The binder covers a surface of an acyl-CoA thioesterase from Verrucomicrobiota where the edge of a β-strand runs beside a helix bearing two phenylalanines, with polar and charged loop residues around the rim. The binder, a 94-residue miniprotein, pairs its second strand with that edge and lays its first helix over the aromatic patch.

The target sequence is: MAFDYVLERELAFYETDMAGIAHFSNFFRWMEITEHAFLKSLGFEPVVQEGDQFWGWPRVRASCDYHAPVRYGDRFQVHLFVKEIKQKSVVYFYRFRKVEADGSMTPMARAEMTSVYAGFDVPSQSMMALDLQTELLDKLEVAPPDLIKAARTHRP

The starting binder sequence is: SNLPFRFKLRVPPEDVYLEFDNIPRAGKLDDDLFFAVHRLIMALDKGEDREEAIERAVERLRAIADKYGLYMKVMKDKDGNTVVILSTDPDLSN

All structures and binding effects described here are computed, and none has been checked by experiment. Each trial mutates the best design so far, called the baseline, and is judged against it.

Trial 1 makes D15E in the binder loop leading into the pairing strand. D15 hydrogen-bonds to target H67 and lies against target D65, which shares its negative charge. The D15E variant is predicted to hold the target about as strongly as the baseline does. Glutamate keeps the hydrogen bond and adds some contact with H67, but it still puts an acid beside D65, so the local chemistry probably changes little. The baseline keeps D15.

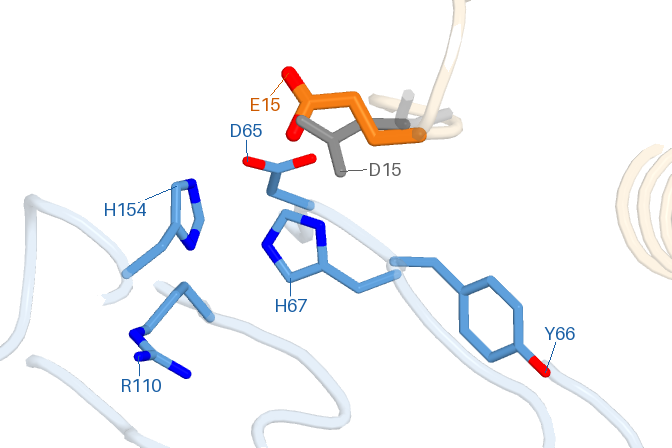
Binder mutation D15E, with the old side chain in gray, the new one in orange, and target residues including D65, Y66 and H67 in blue. Here and below, any dashes link polar atoms that lie close in one sampled model; the description keeps to bonds found in a majority of the models.

Trial 2 makes D45I in the binder helix, where the aspartate touches target P69 and forms a salt bridge with target R71. The predicted binding outlook for D45I is neutral. Isoleucine still meets P69 but cannot pair with R71, which suggests that this salt bridge adds little, or that nonpolar contact makes up for it. D45 stays.

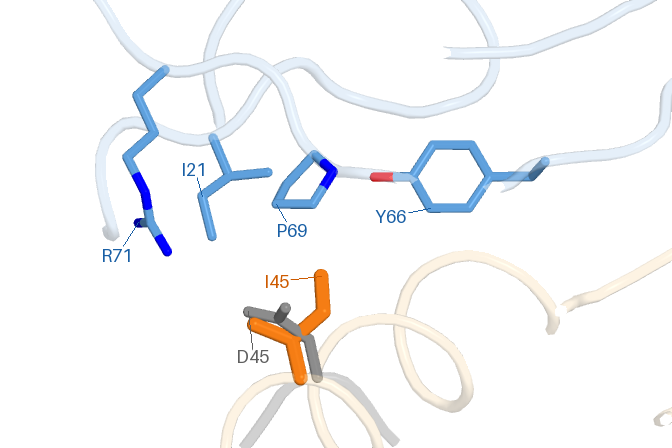
Binder mutation D45I, shown with target I21, Y66, P69 and R71.

Trial 3 makes V16I in the pairing strand, at a residue whose backbone hydrogen-bonds to that of target Y66. Next to the baseline, the V16I variant is predicted to bind far better. The backbone bond persists, and the changes appear in the binder helix: H38 now rests on target F24, and D45 shifts from target P69 to I21. The extra methyl group may adjust how strand and helix sit together, though the residue's own contacts do not explain so large a gain. V16I joins the baseline.

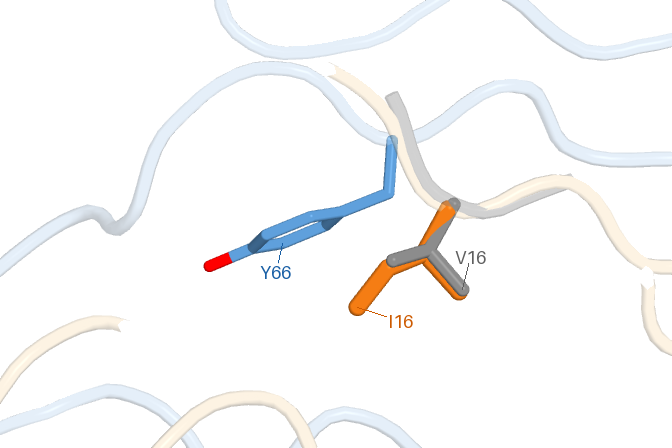
Binder mutation V16I, shown with target Y66.

Trial 4 makes I41T in the binder helix, where isoleucine lies against the rings of target F24 and Y66. Carrying I41T, the binder is expected to be severely impaired relative to the baseline. Threonine reaches only Y66, while binder H38 loses its packing with target F24 and binder L18 parts from target F28. A shorter, more polar side chain probably covers this aromatic surface poorly. I41 is retained.

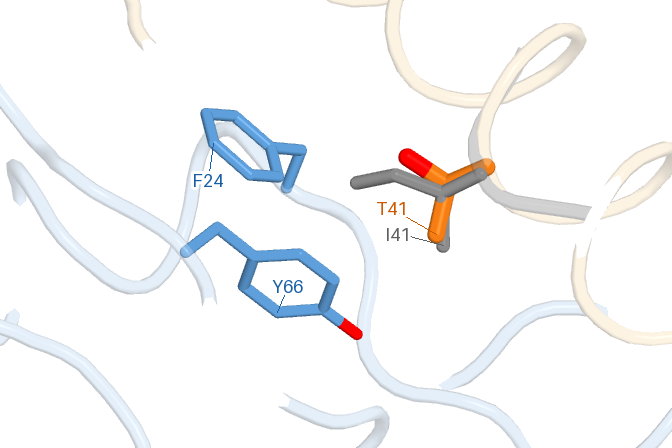
Binder mutation I41T, shown with target F24 and Y66.

Trial 5 makes D15L, replacing the binder aspartate that sits near target D65 and hydrogen-bonds to target H67. In the D15L variant, modeled binding is far weaker than in the baseline. Leucine touches target D65, Y66 and H67, but the hydrogen bond is gone, and binder L18, I23 and D45 each lose a contact. Pressing a hydrophobic group against polar neighbors appears to cost more than removing the charge repulsion saves. The mutation is dropped.

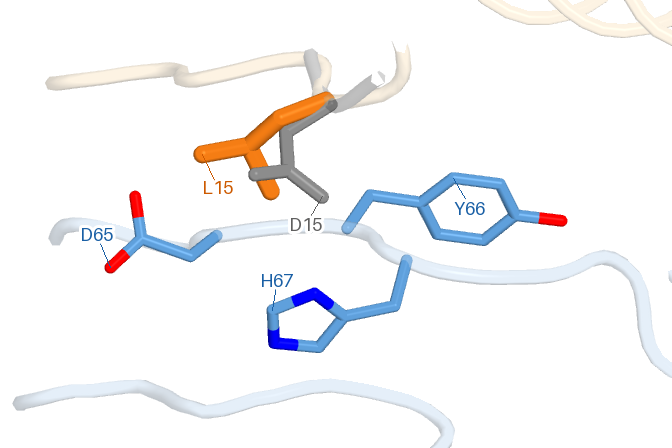
Binder mutation D15L, shown with target D65, Y66 and H67.

Trial 6 makes H38N in the binder helix. The histidine hydrogen-bonds to target D17 and to the backbone of target F24, and it also leans on target H23 and F24. The computed outlook for H38N is negative. Asparagine preserves only the bond to D17, and binder L18 loses touch with target F28. That single polar link seems unable to replace a ring that both packs and hydrogen-bonds. H38 remains.

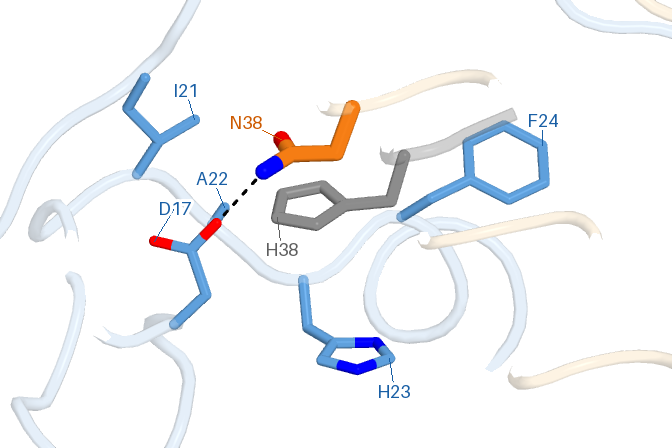
Binder mutation H38N, shown with target D17, I21, A22, H23 and F24.

Trial 7 combines E19W and F20V in the pairing strand. Binder E19 touches target S63, while F20 meets target F28 and pairs its backbone with target A62. Compared with the baseline, the double variant is predicted to bind worse. Tryptophan lies over target R61 and S63, and valine keeps the backbone bond but no longer reaches F28. Binder H38 also trades its packing on target F24 for contacts with I21 and A22. Losing an aromatic contact could matter, as could removing an acid near R61, but this trial cannot separate the two. Neither mutation is kept.

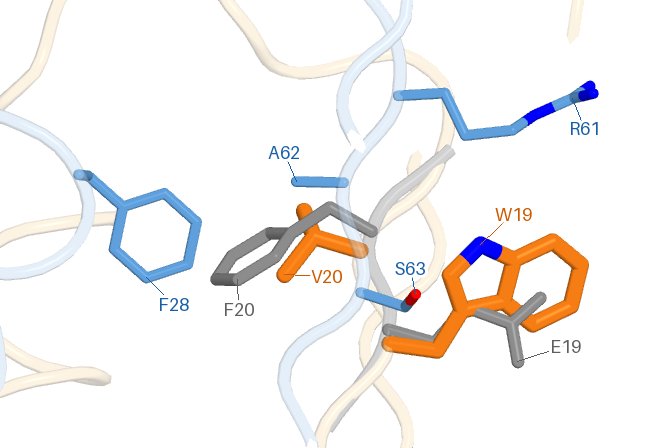
Binder mutations E19W and F20V, shown with target F28, R61, A62 and S63.

Trial 8 makes F34S in the binder helix, where the phenylalanine spans target F24, S25 and F28. With F34S, predicted binding falls far below that of the baseline. Serine only grazes F24 and S25, and contacts rearrange around binder L18, I23 and H38. The likely cause is the loss of a broad nonpolar face that a small hydroxyl side chain cannot supply. F34 stays.

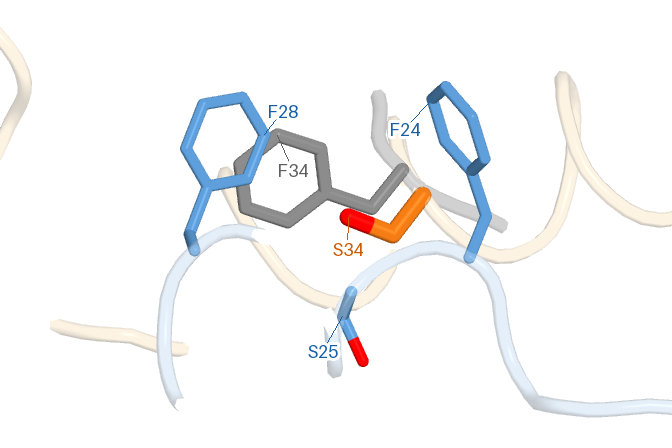
Binder mutation F34S, shown with target F24, S25 and F28.

Trial 9 makes D15Y, again replacing the binder aspartate that neighbors target D65 and bonds to target H67. The D15Y variant's hold on the target is computed to be far weaker than the baseline's. Tyrosine rests against both residues without hydrogen-bonding to either, and binder Y17, H38 and D45 each give up a contact. As with leucine, a bulky, largely nonpolar group seems to fit this polar spot badly. The baseline is unchanged.

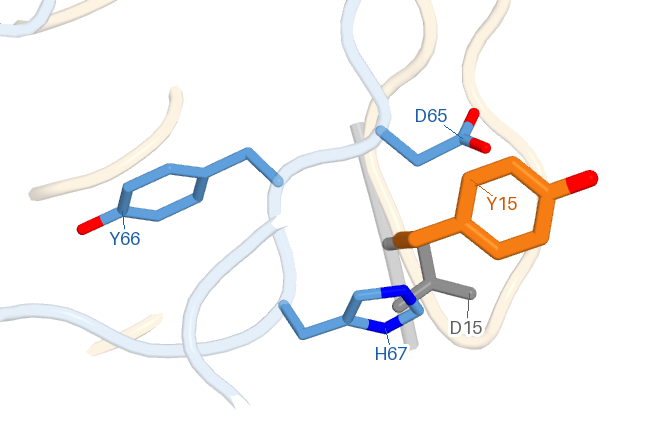
Binder mutation D15Y, shown with target D65, Y66 and H67.

Trial 10 makes I16R at the binder residue whose backbone pairs with target Y66. The predicted outlook for I16R is strongly negative. The modeled binder has no reliable placement on the target, so there are no new contacts to interpret. Valine and isoleucine are both hydrophobic and β-branched, and a long, charged arginine plausibly disturbs the packing that positions the strand. I16 is retained.

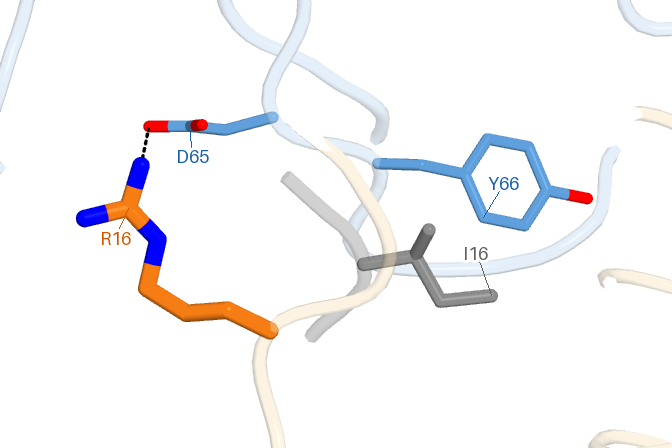
Binder mutation I16R, shown with target D65 and Y66.

Trial 11 combines D15S and F35D. Binder D15 still lies near target D65 and bonds to target H67, whereas F35, in the binder helix, has no consistent contact with the target. Set beside the baseline, this variant is predicted to bind better. Serine hydrogen-bonds to D65 and touches H67, the new aspartate just brushes target H23, and binder M42 loses contact with target D17. Turning a repulsion into a hydrogen bond without adding bulk is a plausible explanation, but neither mutation is tested alone, so the credit belongs to the pair. Both enter the baseline.

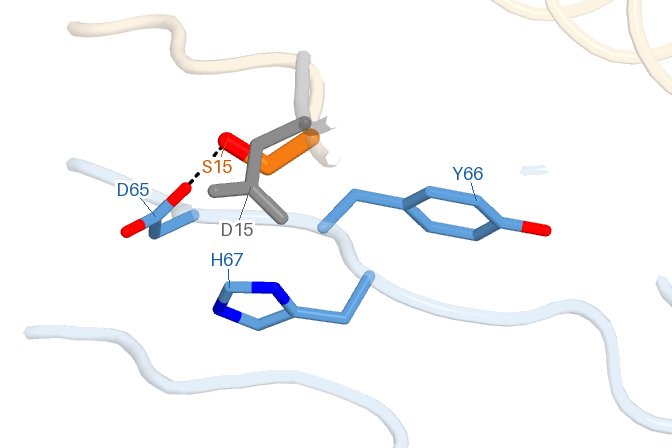
Binder mutation D15S, shown with target D65, Y66 and H67.

Trial 12 makes L18R in the middle of the pairing strand. The leucine contacts target F24, F28 and C64, and its backbone hydrogen-bonds to that of C64. Carrying L18R, the binder is expected to bind far less well than the baseline. The modeled complex is too uncertain to show specific contacts. Arginine would probably bury a charge among the aromatic rings, with no acid to balance it. The mutation is set aside.

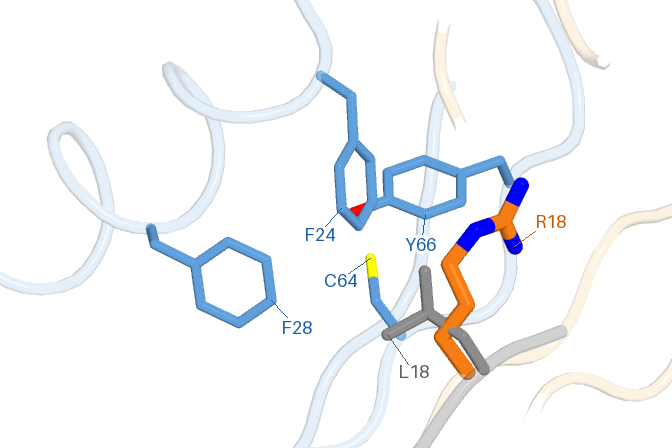
Binder mutation L18R, shown with target F24, F28, C64 and Y66.

Trial 13 makes L18V, changing the same binder leucine that sits against target F24, F28 and C64. In the L18V variant, predicted binding is stronger than in the baseline. Valine keeps only the F24 contact and the backbone bond to C64, but contacts appear on either side: the backbone of binder E14 bonds to target H67, binder E19 meets target R61, and binder I23 meets target R59. A compact hydrophobic residue that favors β-structure may let the whole strand settle more closely. L18V is carried forward.

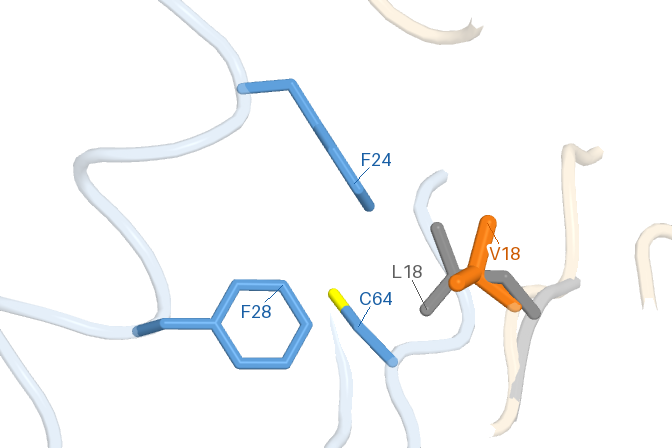
Binder mutation L18V, shown with target F24, F28 and C64.

Trial 14 makes F20V on its own, at the binder residue that touches target F28 and pairs with the backbone of target A62. The modeled outlook for F20V is neutral. The A62 bond survives and the F28 contact disappears, while binder D35 gains a hydrogen bond to target H23 and binder I23 loses its backbone bond to target V60. The ring therefore seems dispensable here. This casts suspicion on E19W in trial 7, although the baseline has changed in between. F20 stays.

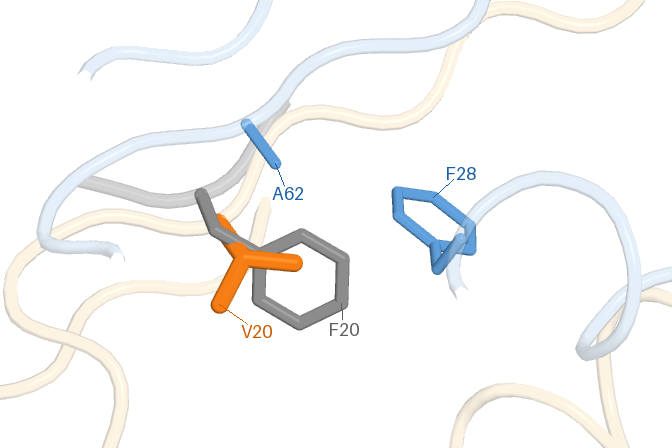
Binder mutation F20V, shown with target F28 and A62.

Trial 15 makes V37E in the binder helix, where valine sits against target F24. Next to the baseline, the V37E variant is predicted to bind far worse. Glutamate still touches F24, but the backbone hydrogen bonds from binder E14 to target H67 and from binder I23 to target V60 are lost. A contact can persist while its chemistry turns unfavorable: a carboxylate against a phenyl ring probably gives up water and gets little in return. V37 is retained.

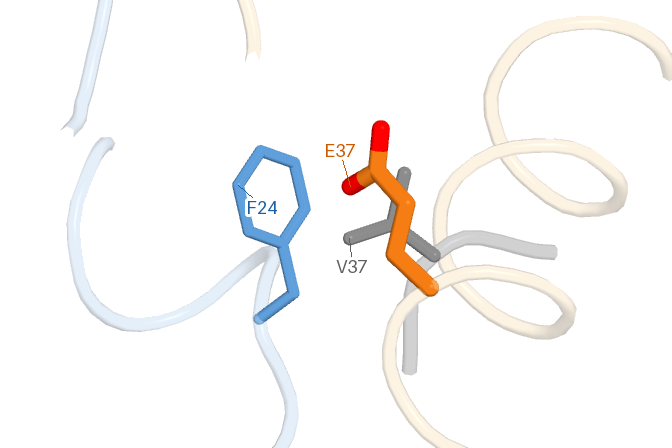
Binder mutation V37E, shown with target F24.

Trial 16 makes H38L. In this baseline, the binder histidine nestles against target D17, H23 and F24, hydrogen-bonding to D17 and to the F24 backbone. With H38L, the binder is greatly impaired in computed binding relative to the baseline. Leucine touches D17 and H23 but loses F24 and both hydrogen bonds. Binder I23 also loses its backbone bond to target V60, and binder D45 moves from target I21 to P69. Together with the asparagine result, this suggests that the site needs polar bonds as well as packing. H38 remains.

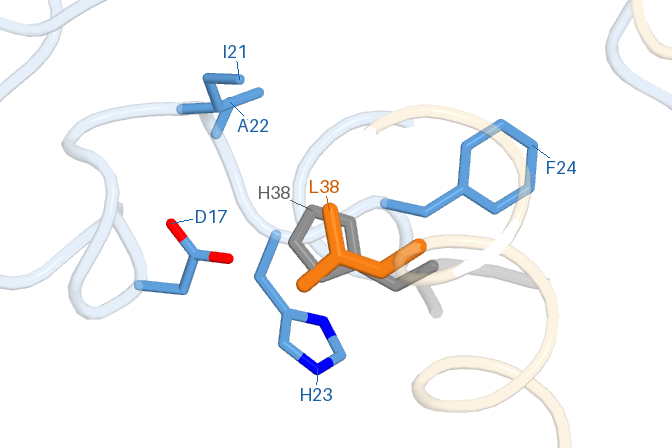
Binder mutation H38L, shown with target D17, I21, A22, H23 and F24.

The best design overall is the one from trial 13, which carries D15S, V16I, L18V and F35D. It is predicted to bind far better than the start, and its interface is modeled with confidence.

Its sequence is: SNLPFRFKLRVPPESIYVEFDNIPRAGKLDDDLFDAVHRLIMALDKGEDREEAIERAVERLRAIADKYGLYMKVMKDKDGNTVVILSTDPDLSN

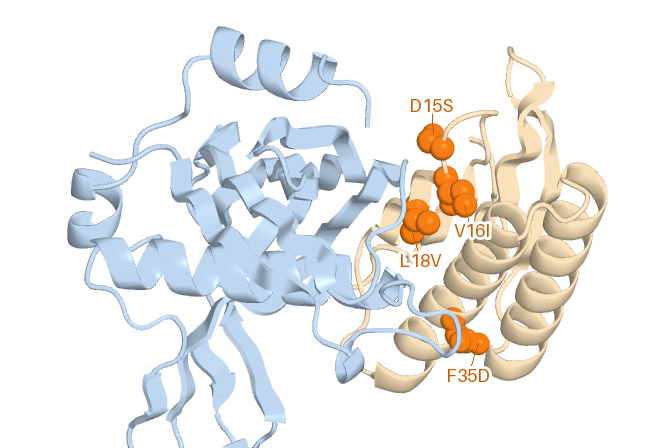
The whole final complex, with the target in pale blue, the binder in pale orange, and the side chains that differ from the start as orange spheres.

For this target, the predictions favor a binder strand that pairs with the backbone of target V60, A62, C64 and Y66, with β-branched hydrophobic residues at two binder positions: isoleucine at 16 and valine at 18. They also favor a helix that covers target F24 and its aromatic neighbors with nonpolar side chains, here F34, V37 and I41. At binder position 38 they prefer histidine, which both packs against the target and hydrogen-bonds to its D17 and the backbone of its F24. Beside target D65 and H67, binder position 15 appears to want a polar side chain able to hydrogen-bond, and serine does best, with the caveat that it is tested only together with F35D.

The binder's ring at position 20 and its salt bridge at position 45 each look replaceable. The predictions argue against arginine at 16 or 18, an acid at 37, small polar residues at 34 or 41, asparagine or leucine at 38, and bulky hydrophobic residues at 15.